# Side-chain swaps in a minibinder against Vagococcus MepB

Target, MepB protein from Vagococcus (possibly a single domain): MQNKITERLAKLSKELNKSIDIVKFEKQNEEYAGAIIELSGVLTRYRLAKVTPKKVGLFVAFWEKDSQNKNKPYDLDRSPDYLMIEVEEEKNRGLFLFDQSVLKTKGIYSTANSKGKMAIRVYPEWSHDLNKQATQTQKWQLNYFNSFTIK

Starting minibinder, 94 residues: MREEKFREFLKGFDEREKELFDEVSEKFLKLIDEMLKDGLLNWDTLEEFYMKHFPGYDLAFKLLLYVLMFMDEDEKLSREEIKEIFEEMRRYME

The site includes a hydrophobic patch around target F59, W63, M118 and A119, a lysine-rich loop from target K50 to K55, and polar residues such as target K65, N71 and R121. The binder meets it with helices 1, 3 and 4 and the loops flanking helix 4. All structures and effects on binding here are computed, not measured.

Each variant is built on the best design so far, called the reference, and compared with it. Residues belong to the binder unless marked as the target's.

## E47Q+G56K+L65F

Q: How does the starting design respond to E47Q+G56K+L65F?

A: Predicted binding is about unchanged, so the start remains the reference. In helix 4, F65 reaches beyond target F59 across the hydrophobic patch, while Q47 hydrogen-bonds to the backbone of target G116 and M118. K56 trades glycine's backbone hydrogen bond to target K65 for contact with target Q68 and K70. A broader interface need not be a better one.

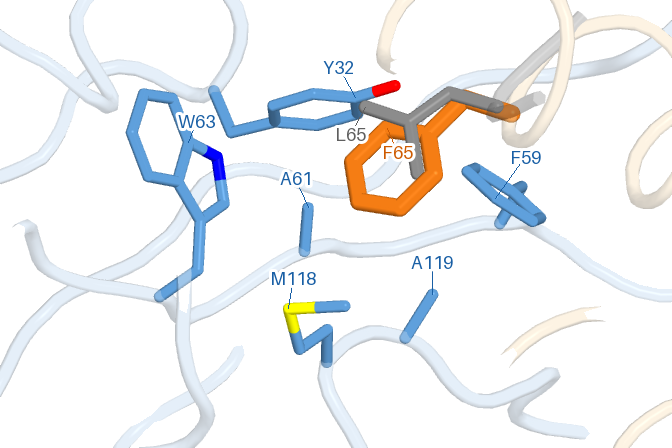
L65F near target F59, W63 and M118, with the old side chain gray, the new one orange and target residues blue. These views use one predicted model apiece and draw its polar contacts as dashes; the text goes by what most predictions agree on, which may be fewer bonds.

## F13Y

Q: What does adding a hydroxyl through F13Y do?

A: Computed binding stays level, and the swap is dropped. Neither ring at this loop position keeps contact with the target. Elsewhere, Y50 loses its hydrogen bond to target N71 at no evident cost.

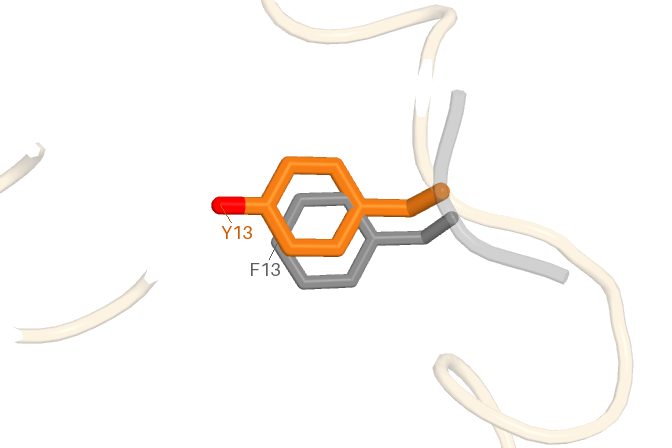
F13Y, with no target residue near enough to draw.

## Y50E+F61M+L68V

Q: What follows from Y50E+F61M+L68V?

A: The variant is predicted to bind far worse and is discarded. In the reference, Y50 meets target N71, F61 lies against target W63, N71 and M118, and L68 rests on target F59. The variant cannot be placed reliably, so its contacts are unknown. Lost hydrophobic bulk is a plausible cause, but no single swap can be blamed.

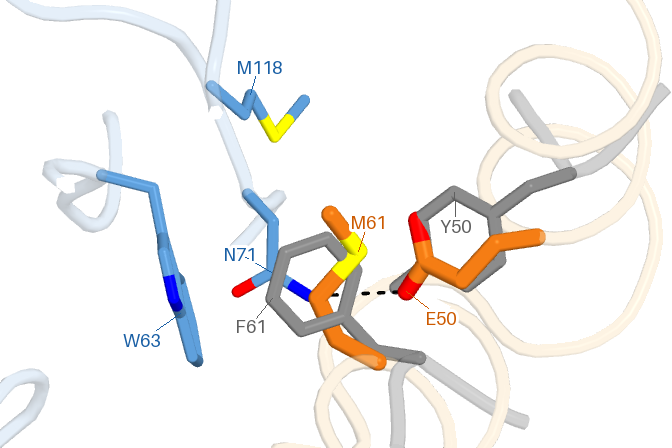
F61M and Y50E with target W63, N71 and M118.

## F6M+F61I+D72N

Q: Where does F6M+F61I+D72N leave the design?

A: It roughly ties in the prediction, and the reference stands. M6 still touches target P53, and I61 retains target W63 and M118. Neutral N72 gives up the salt bridge to target K55, though a new one between D44 and target K117 may compensate.

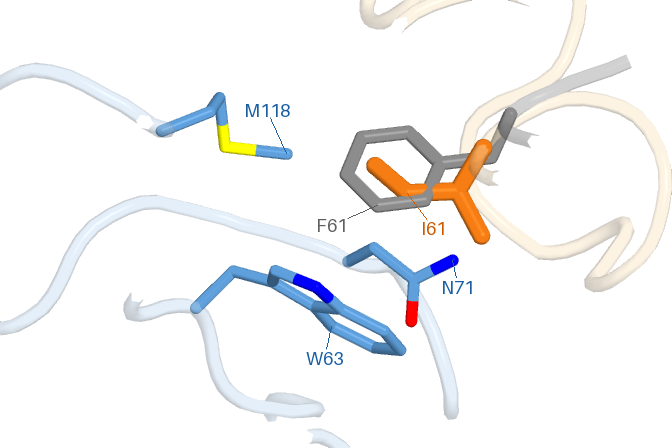
F61I beside target W63, N71 and M118.

## M71R+D72Q+E73K

Q: How does M71R+D72Q+E73K fare in the loop after helix 4?

A: Computed binding goes down sharply, and the swaps are dropped. Q72 lacks aspartate's salt bridge to target K55, R71 brings positive charge near that same lysine, and K73 approaches target K117. Since an earlier variant tolerates losing the bridge, repulsion is the likelier explanation.

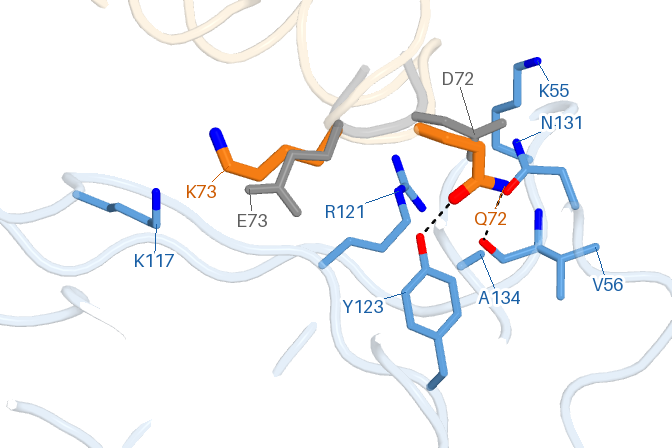
D72Q and E73K among target K55, K117, R121 and N131.

## F9L

Q: What happens with F9L in helix 1?

A: Predicted binding is improved, making this the new reference. F9 contacts target K50, whereas L9 touches both target K50 and P53. The smaller, branched side chain may fit this loop more closely than a flat ring.

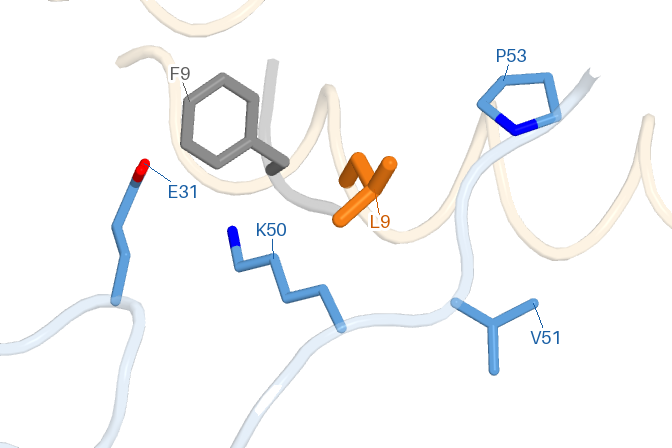
F9L near target E31, K50, V51 and P53.

## W43A

Q: What is the effect of W43A in helix 3?

A: The variant comes out behind in the prediction, so W43 stays. Tryptophan spans target F59, A119 and I120, while alanine makes no lasting contact. This lone swap suggests that the large ring supplies useful hydrophobic coverage.

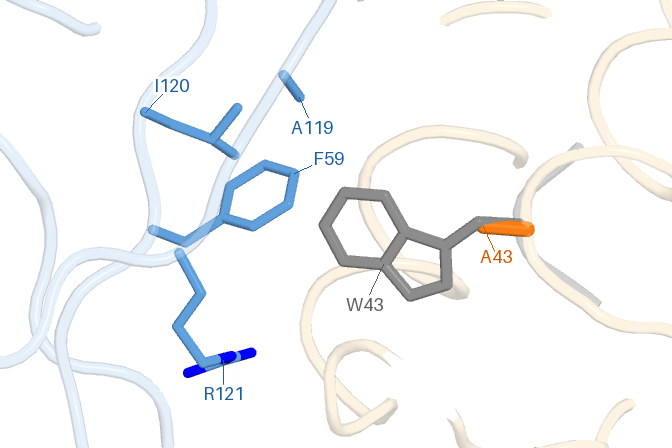
W43A facing target F59, A119, I120 and R121.

## F61H

Q: How does F61H in helix 4 compare?

A: Predicted binding is essentially the same, and F61 is retained. Histidine preserves the contacts with target W63, N71 and M118 and adds a hydrogen bond to target N71. That bond may merely offset the cost of burying a more polar ring.

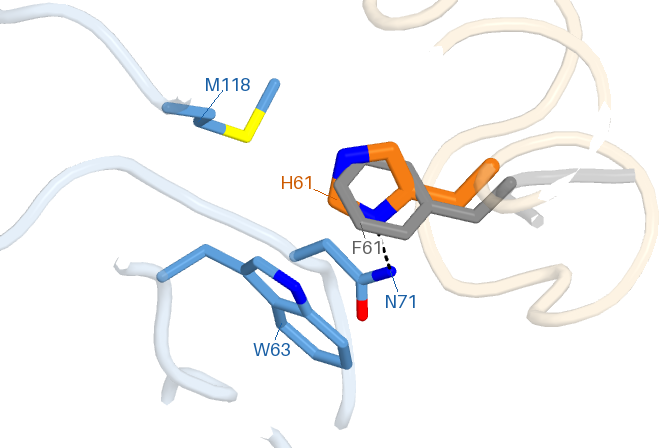
F61H with target W63, N71 and M118.

## E47Q

Q: What does E47Q do on its own?

A: Computed binding holds steady, leaving the reference in place. Glutamate only grazes target M118, while glutamine rests against it and hydrogen-bonds to the backbone of target G116 and M118. Such bonds replace bonds to water, which may explain the lack of gain.

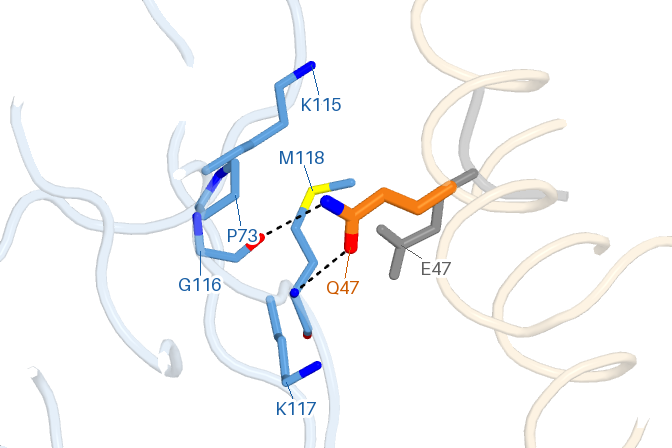
E47Q alongside target K115, G116, K117 and M118.

## L65M+M69V+E73Q

Q: What comes of L65M+M69V+E73Q?

A: Predicted binding is reduced, and none of the swaps is kept. M65 only brushes target F59, where leucine sits against it. V69 retains target T52 and F59, and Q73 keeps the hydrogen bond to the backbone of target R121. Looser packing over target F59 may be responsible, though the swaps are not tested separately.

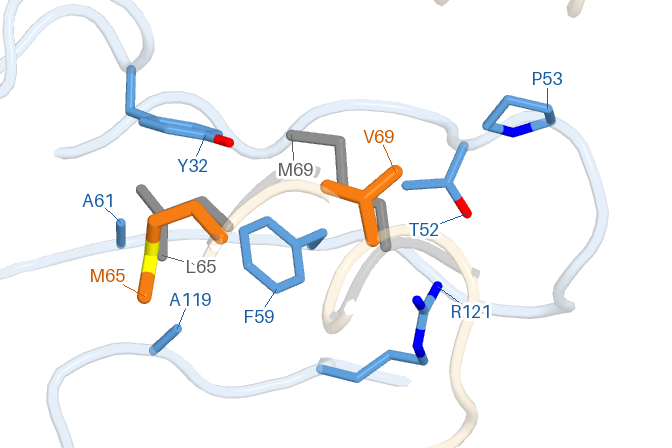
M69V and L65M near target Y32, T52, F59 and R121.

## P55R+F70L+D72S

Q: How does the design take P55R+F70L+D72S?

A: It is predicted to bind worse, so the reference stands. R55 adds a backbone hydrogen bond to target K70, but L70 loses phenylalanine's contact with target K54, and S72 lacks the salt bridge to target K55. M71 and E73 also lose their hydrogen bonds to target R121, suggesting that their loop sits less securely.

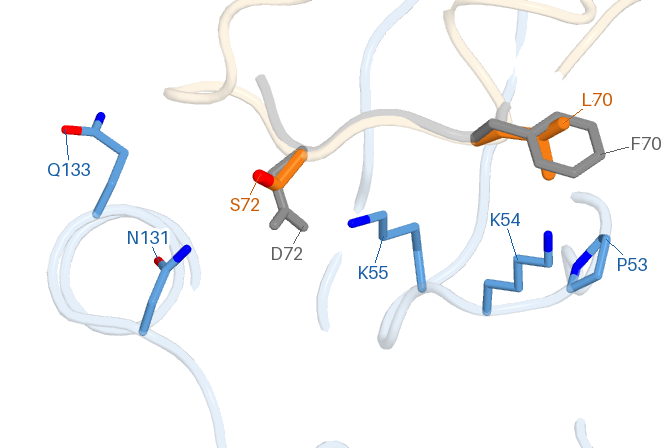
F70L and D72S beside target P53, K54, K55 and N131.

## Y66D+D72E+E73Q

Q: What is predicted for Y66D+D72E+E73Q?

A: Computed binding falls steeply, and the variant is set aside. E72 keeps its charge but loses the salt bridge to target K55 and the hydrogen bond to target N131. Q73 no longer bonds to the backbone of target R121. Y66 lightly touches target E31 and K50, whereas D66 makes no stable contact. An acid near target E31 may be unfavorable, but its share is unknown.

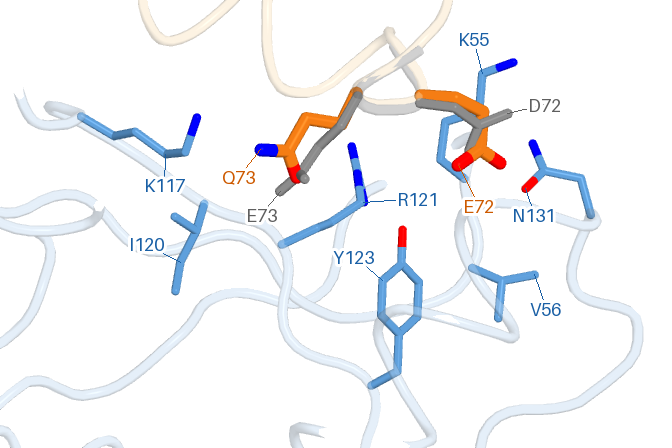
D72E and E73Q among target K55, K117, R121 and N131.

## M1P+E26S+E47L

Q: Where does M1P+E26S+E47L land?

A: It comes out ahead in the prediction and becomes the reference. Contacts at the swapped positions do not explain why: before and after, positions 1 and 26 have no steady target partner and position 47 only skims target M118. Elsewhere, R2 gains target V51, E3 gains target P53 and Y66 hydrogen-bonds to target E31, while L9 loses target K50 and D72 its bond to target N131. The binder may have settled slightly differently.

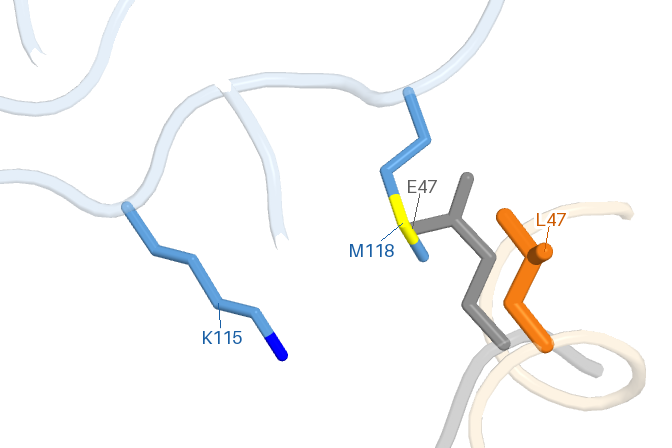
E47L near target K115 and M118.

## F13Y+G56K+L65F

Q: What does F13Y+G56K+L65F do to this reference?

A: Computed binding goes down, and the swaps are dropped. F65 again spreads from target F59 across the patch, K56 touches target K70, and Y13 still lacks a target partner. These contacts offer no clear cause. Each swap appears earlier in a neutral variant, so the combination or the changed background may matter.

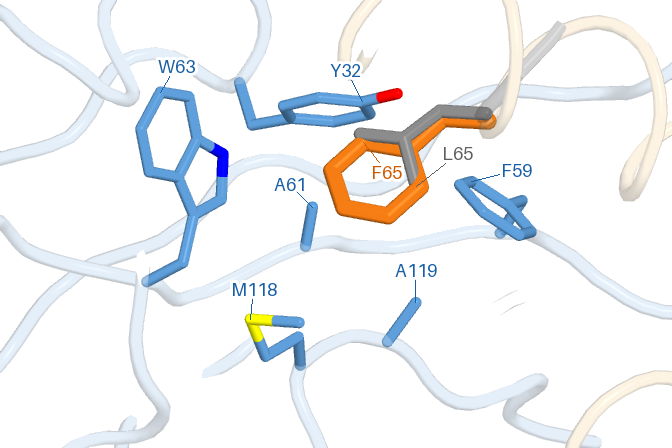
L65F with target F59, A61, W63, M118 and A119.

## E3D+L65D+L68I

Q: How does E3D+L65D+L68I turn out?

A: Predicted binding is greatly reduced, and the reference is kept. Beforehand, E3 touches target P53 and both leucines lie on target F59. Afterwards, no dependable bound arrangement emerges. Burying charged D65 against a hydrophobic patch is the likeliest problem, although the other swaps may contribute.

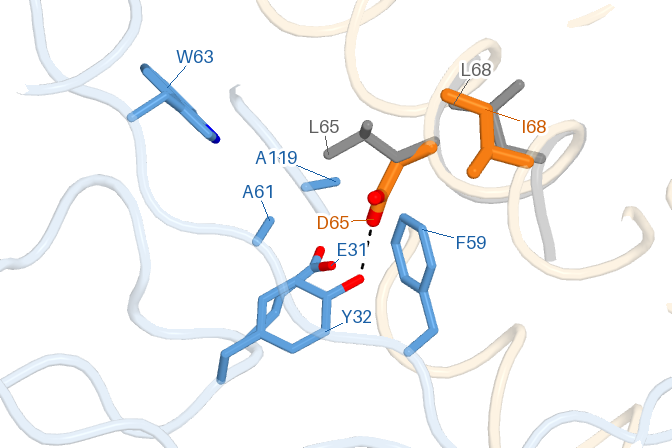
L65D and L68I near target Y32, F59, A61 and W63.

## The final design

The best design overall carries M1P+F9L+E26S+E47L. It is predicted to bind better than the start, and its interface is modelled with confidence.

Final sequence: PREEKFRELLKGFDEREKELFDEVSSKFLKLIDEMLKDGLLNWDTLLEFYMKHFPGYDLAFKLLLYVLMFMDEDEKLSREEIKEIFEEMRRYME

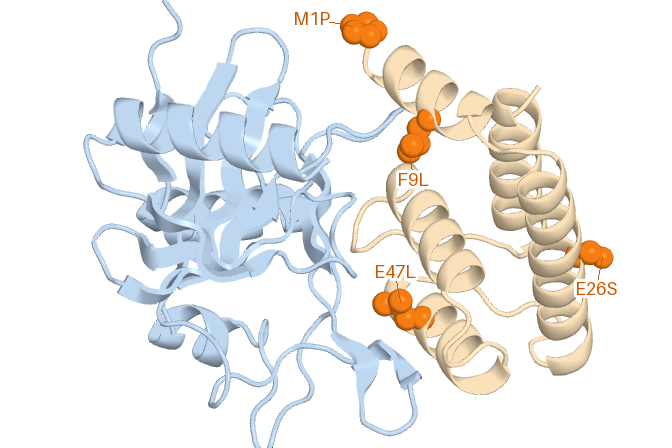
The final complex, with the target pale blue, the binder pale orange and the side chains from M1P+F9L+E26S+E47L as orange spheres.

## What this target wants from a binder

The predictions favor hydrophobic cover over target F59, supplied by W43, L65, L68 and M69. The evidence is most direct for a large side chain at 43, while extra bulk at 65 brings no evident gain. Position 61 is more permissive, accepting phenylalanine, histidine or, in combination, isoleucine against target W63 and M118. Near target P53, leucine is favored over phenylalanine at 9, with F6 and F70 providing packing.

Around this patch, the favored design pairs acids with lysines: D58 with target K65, D72 and E75 with target K55, and E88 with target K54. It also keeps backbone hydrogen bonds from L68, M69 and M71 to target R121, and a hydrogen bond from Y66 to target E31.

The predictions argue against trimming W43 to alanine. From combined swaps, they also argue against positive charge at 71 and 73, acids at 65 or 66, and reducing hydrophobic bulk at 50, 61 and 68 together. Added contacts alone do not reliably improve computed binding.